User: The target is an HTH tetR-type domain-containing protein.

Target sequence: MVRRNDQRRAALVDAAIEVLAAQGARGLTFRAVDTEAAVPPGTASNYFANRDDLLTQAGARVYERLRPDEETIARQRTAGRDRDAYVRLMRELVDRVASFRTGYLALLELRLEATRRPGLRAVLTERVREDVAANVAYHEASGLPGDAMAVKLLILALNWLIVEQLTLPDVFTEEERDRLVTAAVERIVVPDGPDRD

Starting binder: MPFFGYNYDLIYEVRDALAEFTEKNSVEDLKEVVAELLEKFSPEAAEEYRKAFDEVIEENRKSGGKMSMSELRFAALSAALKAIYRHDR

Backbone model:
């Protein structure tokens, strides 16, 4: 029962992500989720207290689905730790995140909803802060060049590059996007300073 | 967006445990709840975390104890993240 309820909940949350991406936040209803998940009407209302709860769980689920898979982790473990390796890691990142189109579009919808929903805003703020902290902690422990500020700047730059690609894809050519990823790393990740301590 | 891969299941356990702490809870209990989770994963990670978080506690005490529980939870999470990464193989 508990394990089946978790699987059913995850499927409904995944359906909510698809509804958000396809129909926007105003299209996100329990009925739309039931239809998207191909479950009987009324199913989603058994798993979520209200729409805020559904929005919150959708946001968390996108972050779970953005995690690198084991093959990606293995490549990262064996990758070099110089600037050229950093460029390759960030190109892989951009490809991986952009390939989850519906998740990223759903996050944009959720961010807009958060401006009007204090509970959702608090939860998403914590998730984003945790994501930043995880990226910084990895970087500081990994031997990659640059500092925590470089990581934060890369998050901002690459996040918007991905958003631009997914929303207004003709602003930059694919070749120009590749050059922008390289340039972002090269201009933001300076060689380690004399002393970060 | 997650740049890098690591043990997200353990990270989420730490996050969920930390979420229960409010201004009514003690900083030592907060320290220990995280340390106990890390101990099951790696005793070395737990020790690294304890050292790092003890420094946070001491710096906070020396500066007048102005860190909120929210700030202390985040500092604990950050210390735990680094320890988890360094000892995840």
């Amino acid at each position: 029962m508990v394990r089946r309820n978790d699987q059913r909940r995850a499927a409904l949350v995944d359906a909510a992500i698809e509804v958000l991406a396809a129909q926007g936040a105003r299209g996100l209803t329990f009925r739309a989720v039931d239809t998207e998940a191909a479950v009987p009407p009324g199913t989603a209302s058994n798993y979520f207290a209200n729409r805020d709860d559904l929005l919150t769980q959708a946001g968390a689920r996108v972050y779970e689905r953005l995690r690198p898979d084991e093959e990606t982790i293995a490549r990262q473990r064996t990758a070099g730790r110089d600037r050229d390796a950093y460029v390759r890691l960030m190109r892989e990142l951009v490809d991986r995140v952009a390939s989850f189109r519906t998740g990223y579009l759903a996050l944009l919808e959720l961010r807009l909803e958060a401006t009007r929903r204090p509970g959702l805003r608090a939860v998403l703020t914590e998730r984003v802060r945790e994501d930043v902290a995880a990226n910084v902690a990895y970087h500081e422990a990994s031997g990659l060049p640059g500092d925590a500020m470089a990581v934060k700047l890369l998050i901002l730059a690459l996040n918007w590059l991905i958003v631009e690609q997914l929303t207004l894809p003709d602003v930059f050519t694919e070749e120009e996007r590749d050059r922008l990823v390289t340039a972002a790393v090269e201009r933001i990740v300076v060689p380690d300073g004399p002393d970060r301590d | 967006m997650p740049f890098f891969g690591y043990n997200y299941d353990l990270i989420y356990e730490v996050r969920d445990a930390l979420a229960e702490f409010t201004e009514k809870n003690s900083v030592e209990d907060l320290k220990e709840v995280v340390a106990e989770l890390l101990e099951k994963f790696s005793p070395e990670a737990a020790e690294e975390y304890r050292k790092a978080f003890d420094e946070v506690i001491e710096e906070n005490r020396k500066s007048g104890g102005k860190m909120s529980m929210s700030e202390l939870r985040f500092a604990a999470l950050s210390a735990a993240l680094k320890a988890i990464y360094r000892h995840d193989r």

All structures and binding effects here are computed estimates, untested by experiment.

The first step swaps binder Phe3 to Leu, Phe4 to Ile, Leu81 to Asp and Arg86 to Pro. On the target, both phenylalanines touch Met90 and Asn135, Leu81 touches Ala133 and Ala134, and Arg86 touches Ala141. Is the predicted effect on affinity enhancing, neutral or detrimental?

Model: Strongly detrimental, so the start remains the working design. The variant cannot be placed reliably. Lost aromatic packing, a charge against alanines or a helix proline could each contribute.

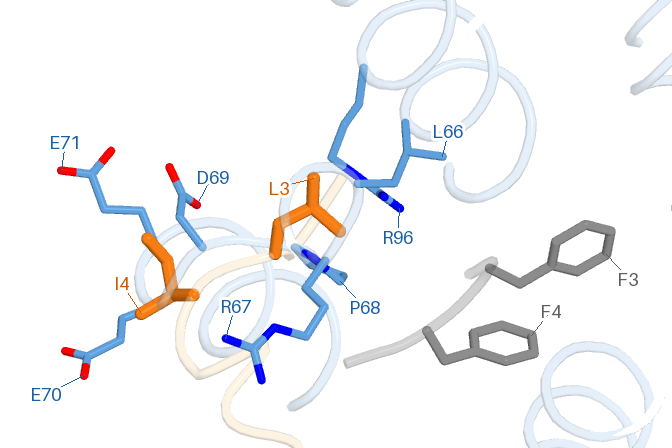
Phe3 to Leu and Phe4 to Ile overlaid on the earlier pose, with old side chains gray, new ones orange, and target residues including Arg67 and Arg96 blue. Each close-up shows one of several predicted models, with close polar atoms joined by dashes; the text follows the consensus of the predictions, so the two can differ.

User: Binder Arg89, in the terminal loop, grazes target Arg77. With Arg89 to Val, is predicted binding increased, decreased or unchanged?

Model: About unchanged, and the swap is dropped. Valine also just brushes Arg77, suggesting this position contributes little.

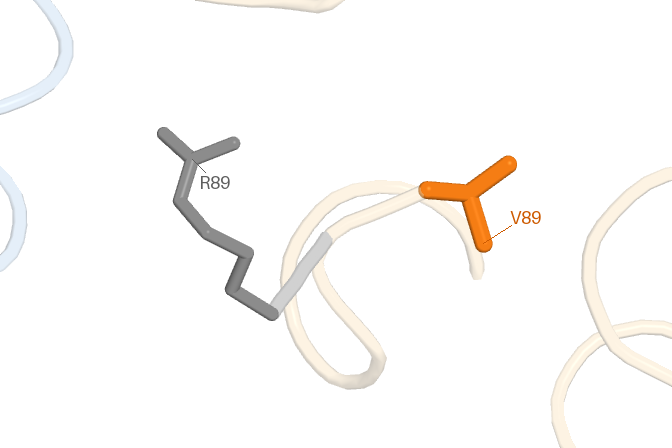
Arg89 to Val, with no target residue close enough to draw.

User: Arg89 to Ile replaces that same lightly touching arginine. Is this variant predicted to bind worse than the working design?

Model: No, they're comparable, and arginine stays. Isoleucine finds no lasting contact, which fits a peripheral position.

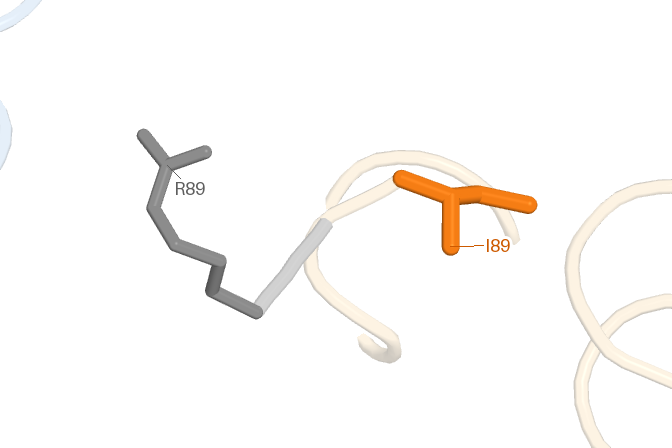
Arg89 to Ile, with no target residue near enough to show.

User: Binder Phe74, in helix 4, rests against target Arg129 and Ala133. What is the net predicted effect of Phe74 to Pro?

Model: Essentially none, so phenylalanine stays. Proline loses those contacts, but new ones elsewhere, including binder Leu81 against target Ala137, may compensate.

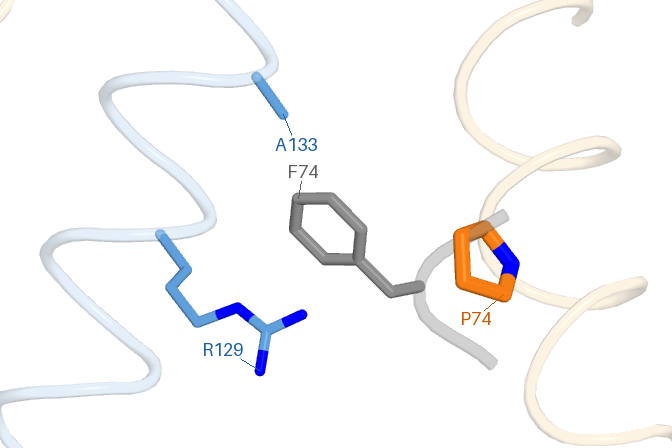
Phe74 to Pro beside target Arg129 and Ala133.

User: Binder Ser78, on the same helix, only brushes target Ala133. How would you classify Ser78 to Tyr for predicted affinity?

Model: Enhancing, and it joins the working design. The ring lies across target Ala133, Val136 and Ala137, and the tyrosine hydrogen-bonds to Glu140. It probably helps by covering a nonpolar patch while reaching its polar edge.

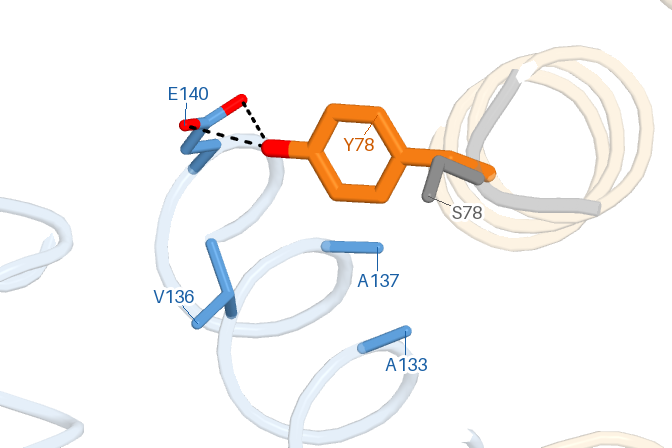
Ser78 to Tyr with target Ala133, Val136, Ala137 and Glu140.

User: Next come Phe3 to Lys, Arg15 to Val, Leu81 to Tyr and Arg89 to Ala. On the target, Phe3 sits among Met90, Leu93, Leu154 and Ile155, Arg15 pairs with Glu130, Leu81 touches Ala133 and Ala134, and Arg89 lies near Arg81. Does predicted binding rise, fall or hold?

Model: It falls sharply, and none is kept. No dependable bound arrangement emerges. Burying lysine in a hydrophobic pocket is a plausible cause, though no swap is isolated.

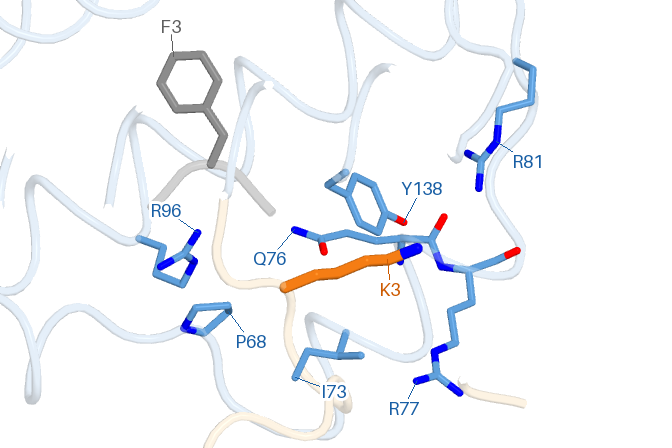
Phe3 to Lys overlaid on the earlier pose, with target residues including Gln76, Arg96 and Tyr138.

User: Phe74 to Met replaces the binder ring against target Arg129 and Ala133. Is modeled binding worse?

Model: No, it's comparable, and the working design stands. Methionine lies against target Arg129 and Glu130, while binder Arg73 gains a salt bridge to target Glu126. The ring appears dispensable.

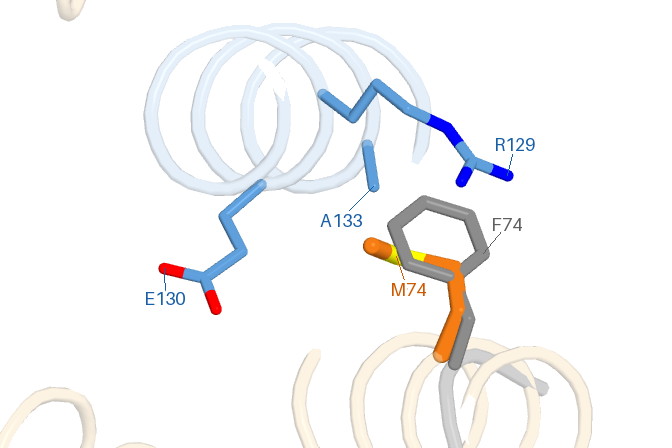
Phe74 to Met beside target Arg129, Glu130 and Ala133.

User: Binder Phe4, in the opening loop, touches target Met90, Tyr138 and Leu144, with a backbone hydrogen bond to Asn135. What net effect is expected from Phe4 to Ile alone?

Model: No net effect, so Phe4 stays. Isoleucine meets target Leu89, Asn135 and Tyr138, so another bulky hydrophobic side chain seems to serve. This swap alone is unlikely to explain the first step's loss.

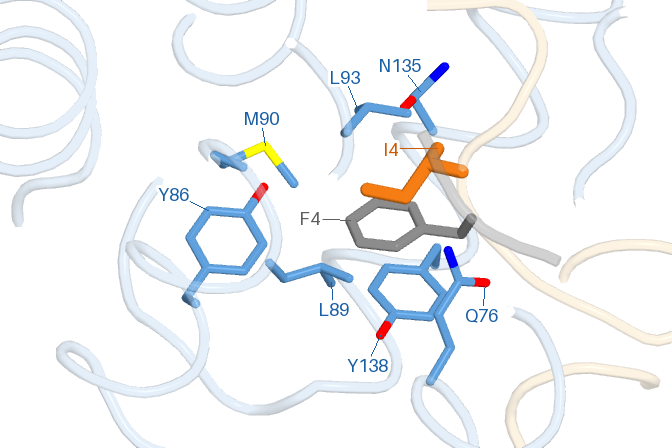
Phe4 to Ile among target residues including Leu89, Met90, Asn135 and Tyr138.

User: Binder Tyr12, in helix 1, leans on target Arg67. Is Tyr12 to Gln predicted to be enhancing, neutral or detrimental?

Model: Enhancing, and it is carried forward. Glutamine has no persistent target contact, and binder Pro2 and Arg15 each lose some packing. The contacts don't explain this gain.

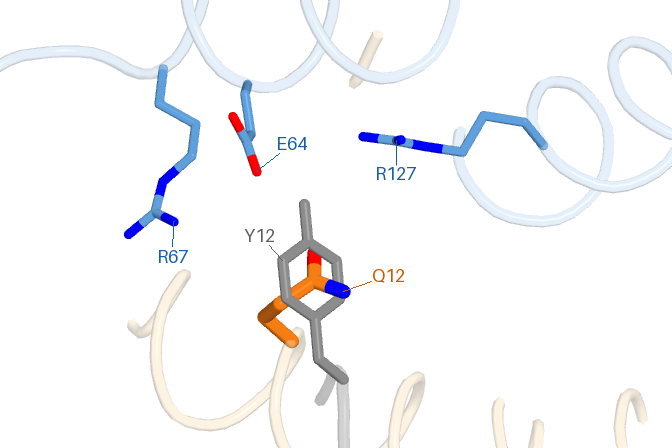
Tyr12 to Gln near target Glu64, Arg67 and Arg127.

User: Binder Arg15, also in helix 1, forms a salt bridge with target Glu130 and touches the like-charged Arg127. Does Arg15 to Lys increase or decrease computed binding, or leave it unchanged?

Model: It is about unchanged, so arginine stays. Lysine lies against Glu130 and preserves that bridge, suggesting either positive side chain will do.

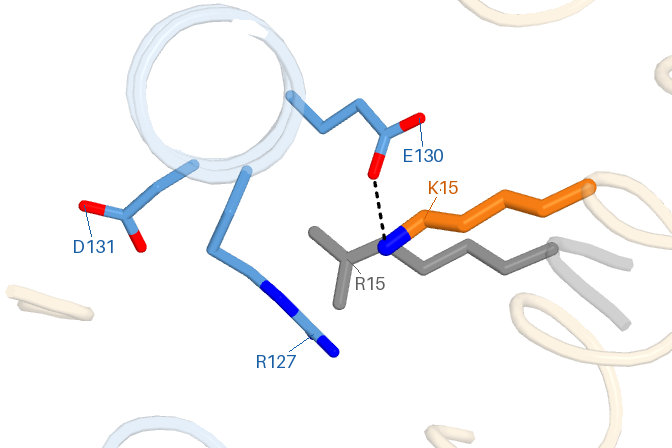
Arg15 to Lys with target Arg127, Glu130 and Asp131.

User: Now Gly5 to Ser comes with Phe74 to Asp. The loop glycine skims target Gln76 and Tyr138, and Phe74 touches target Arg129, Glu130 and Ala133. Is this variant predicted to bind worse?

Model: Yes, far worse, and both are dropped. Ser5 only grazes target Pro68, and Asp74 target Arg129. Binder Asp9 also loses its bridge to target Arg67. Aspartate may be repelled by target Glu126 and Glu130, or the loop may need glycine's flexibility.

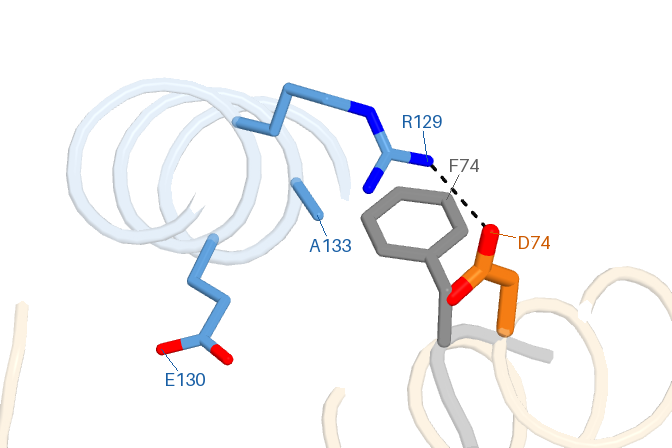
Phe74 to Asp beside target Arg129, Glu130 and Ala133.

User: Binder Pro2 lightly touches target Leu93, Asp131 and Asn135, while binder Asp9 pairs with target Arg67. What is the net predicted effect of Pro2 to Leu with Asp9 to Glu?

Model: A net gain, and both enter the working design. Leu2 makes only glancing contacts, now including target Arg96 and Ala134, and Glu9 has no steady partner in this model. Binder Tyr6 gains packing against target Gln76, but the contacts offer no clear explanation.

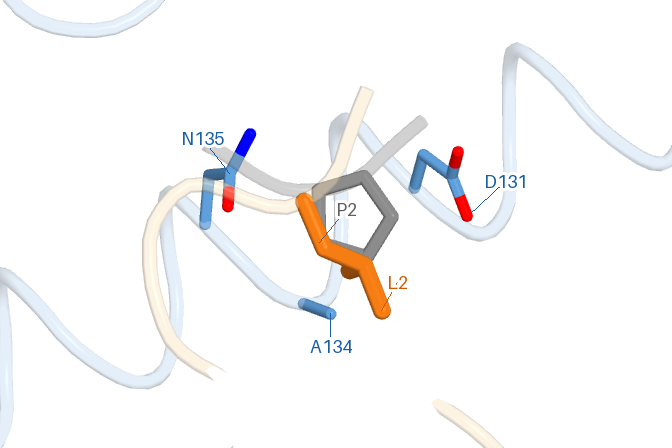
Pro2 to Leu near target Asp131, Ala134 and Asn135.

User: Consider Tyr6 to Ile, Phe74 to Lys, Tyr78 to Ser and Leu81 to Val. On the target, Tyr6 hydrogen-bonds to Gln76 and Arg81 and touches Arg77 and Tyr138. The other three line the target helix from Arg129 to Glu140. How does predicted affinity respond?

Model: It is enhanced, and all four are kept. Ile6 retains contact with target Tyr138. Lys74 forms a salt bridge with target Glu126 despite the nearby Arg129, Ser78 makes only faint contact, and Val81 fits against target Ala134, Ala137 and Tyr138. Binder Ser70 also gains a hydrogen bond to Glu126. The new charge pair and smaller side chains may seat helix 4 better, offsetting the loss of Tyr78, but no single swap can be credited.

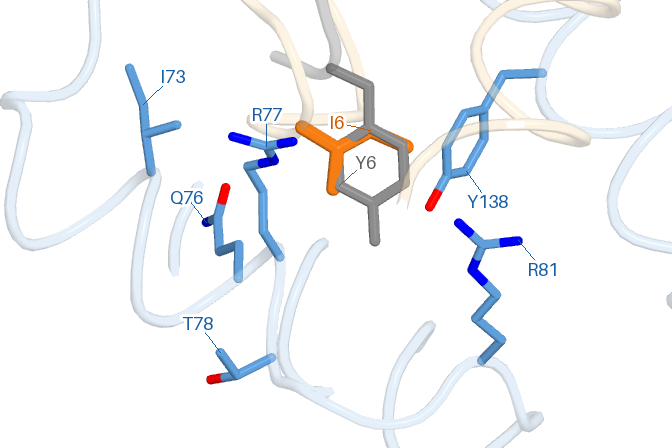
Tyr6 to Ile with target residues including Gln76, Arg77, Arg81 and Tyr138.

User: This step combines Leu2 to Gln, Arg15 to Leu, Ser78 to Glu and Asp88 to Ala. On the target, Leu2 touches Asp131, Arg15 bridges to Glu130 and Asp131, Ser78 skims Ala133 and Ala137, and Asp88 pairs with Arg77. Is predicted binding increased, decreased or unchanged?

Model: Greatly decreased, so none is kept. The binder has no trustworthy placement. Removing salt bridges at two separate sites could be responsible, as could adding an acid near target Glu140.

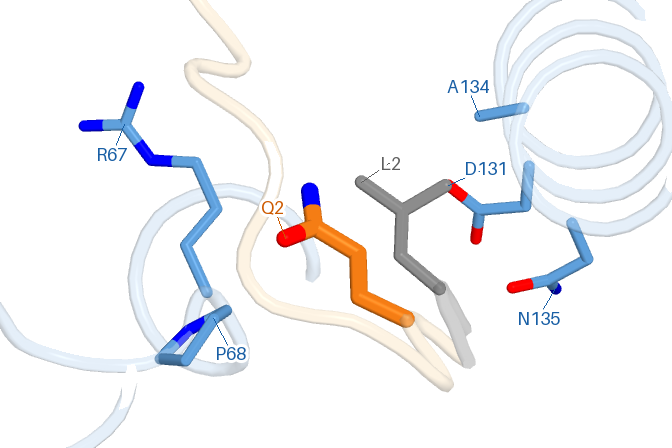
Leu2 to Gln with target Arg67, Pro68, Asp131, Ala134 and Asn135.

User: Arg15 to Ala with Asp88 to Tyr replaces those same binder partners of target Glu130, Asp131 and Arg77. Is binding expected to be worse?

Model: Yes, much worse, and the working design stands. Ala15 touches Glu130, and Tyr88 lies against Arg77 with a backbone hydrogen bond, but the binder shifts. These contacts apparently cannot replace the charge pairs, though either swap might dominate.

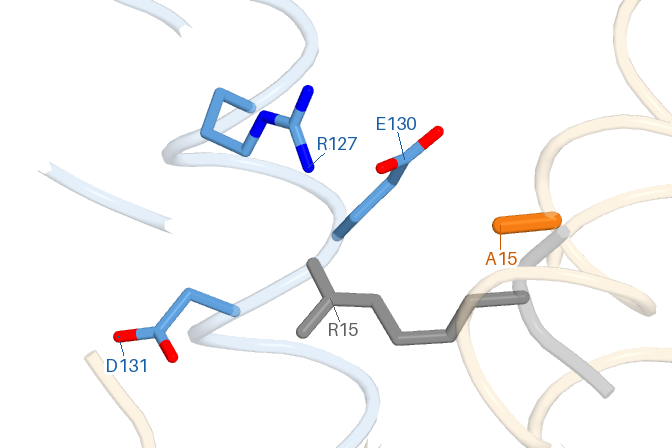
Arg15 to Ala beside target Arg127, Glu130 and Asp131.

User: Binder Asn7 touches target Arg77, and binder Tyr8, early in helix 1, rests on target Arg67, Pro68 and Ile73. What is the net computed effect of Asn7 to Trp with Tyr8 to Glu?

Model: A large net loss, and both are dropped. Trp7 merely brushes Ile73, Glu8 holds no contact, and binder Met1 loses its backbone hydrogen bonds to target Asp131 and Asn135. Losing the tyrosine ring or accommodating tryptophan may unsettle the opening loop.

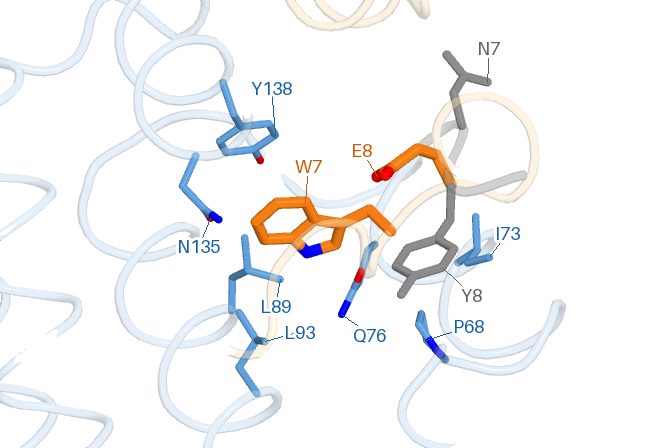
Asn7 to Trp and Tyr8 to Glu with target residues including Pro68, Ile73 and Gln76.

User: Binder Ser78 skims target Ala133 and Ala137. Is Ser78 to Leu enhancing, neutral or detrimental for predicted affinity?

Model: Strongly detrimental, so serine stays. Leucine only grazes target Arg129, Glu130 and Ala133, while binder Arg15 loses its bridge to target Asp131. Size alone can't explain this, since tyrosine helps in an earlier design. Leucine's lack of a polar tip, or the changed neighbors, may matter.

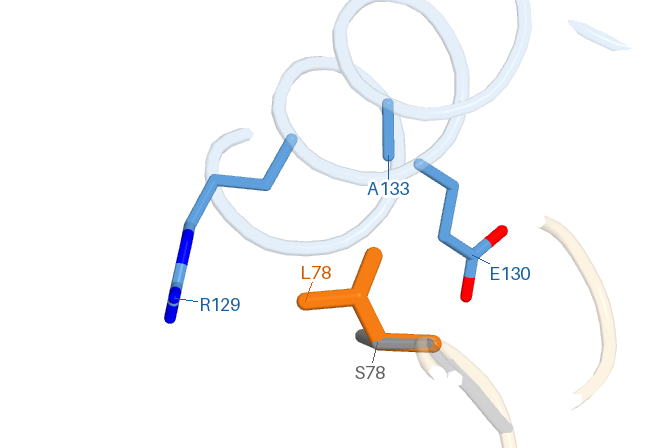
Ser78 to Leu, with the old binder overlaid on the new pose, beside target Arg129, Glu130 and Ala133.

User: Which design is best overall, and what does this target want?

Model: The best is the working design: MLFFGINYELIQEVRDALAEFTEKNSVEDLKEVVAELLEKFSPEAAEEYRKAFDEVIEENRKSGGKMSMSELRKAALSAAVKAIYRHDR

It carries Pro2 to Leu, Tyr6 to Ile, Asp9 to Glu, Tyr12 to Gln, Phe74 to Lys and Leu81 to Val. It is predicted to bind far better than the start, with a confidently modeled interface in which binder Glu9 does pair with target Arg67.

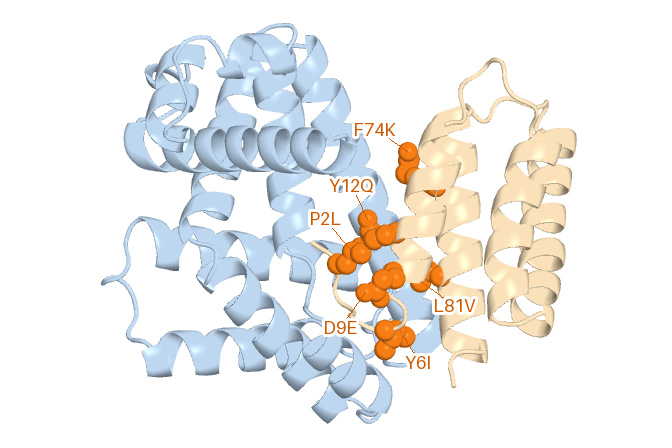
The final complex, with the target pale blue, the binder pale orange and side chains that differ from the start as orange spheres.

The predictions favor a hydrophobic opening loop. Binder Met1 and Phe3 occupy the pocket around target Leu93 and make backbone hydrogen bonds to target Asn135. Position 4 accepts phenylalanine or isoleucine, and the nearby Tyr8 ring covers target Pro68 and Ile73.

They also favor complementary charges: arginine or lysine at binder position 15 for target Glu130, Lys74 for target Glu126, Lys82 for target Glu140, and Asp88 for target Arg77. Compact Ser78 and Val81 suit the target's alanine-rich helix face in this design, while position 89 seems to matter little.

They disfavor leucine at binder position 78. Judging only from combined swaps, they also argue against a charge at 3, acids at 8, 74 or 81, and losing the charge at 15 or 88.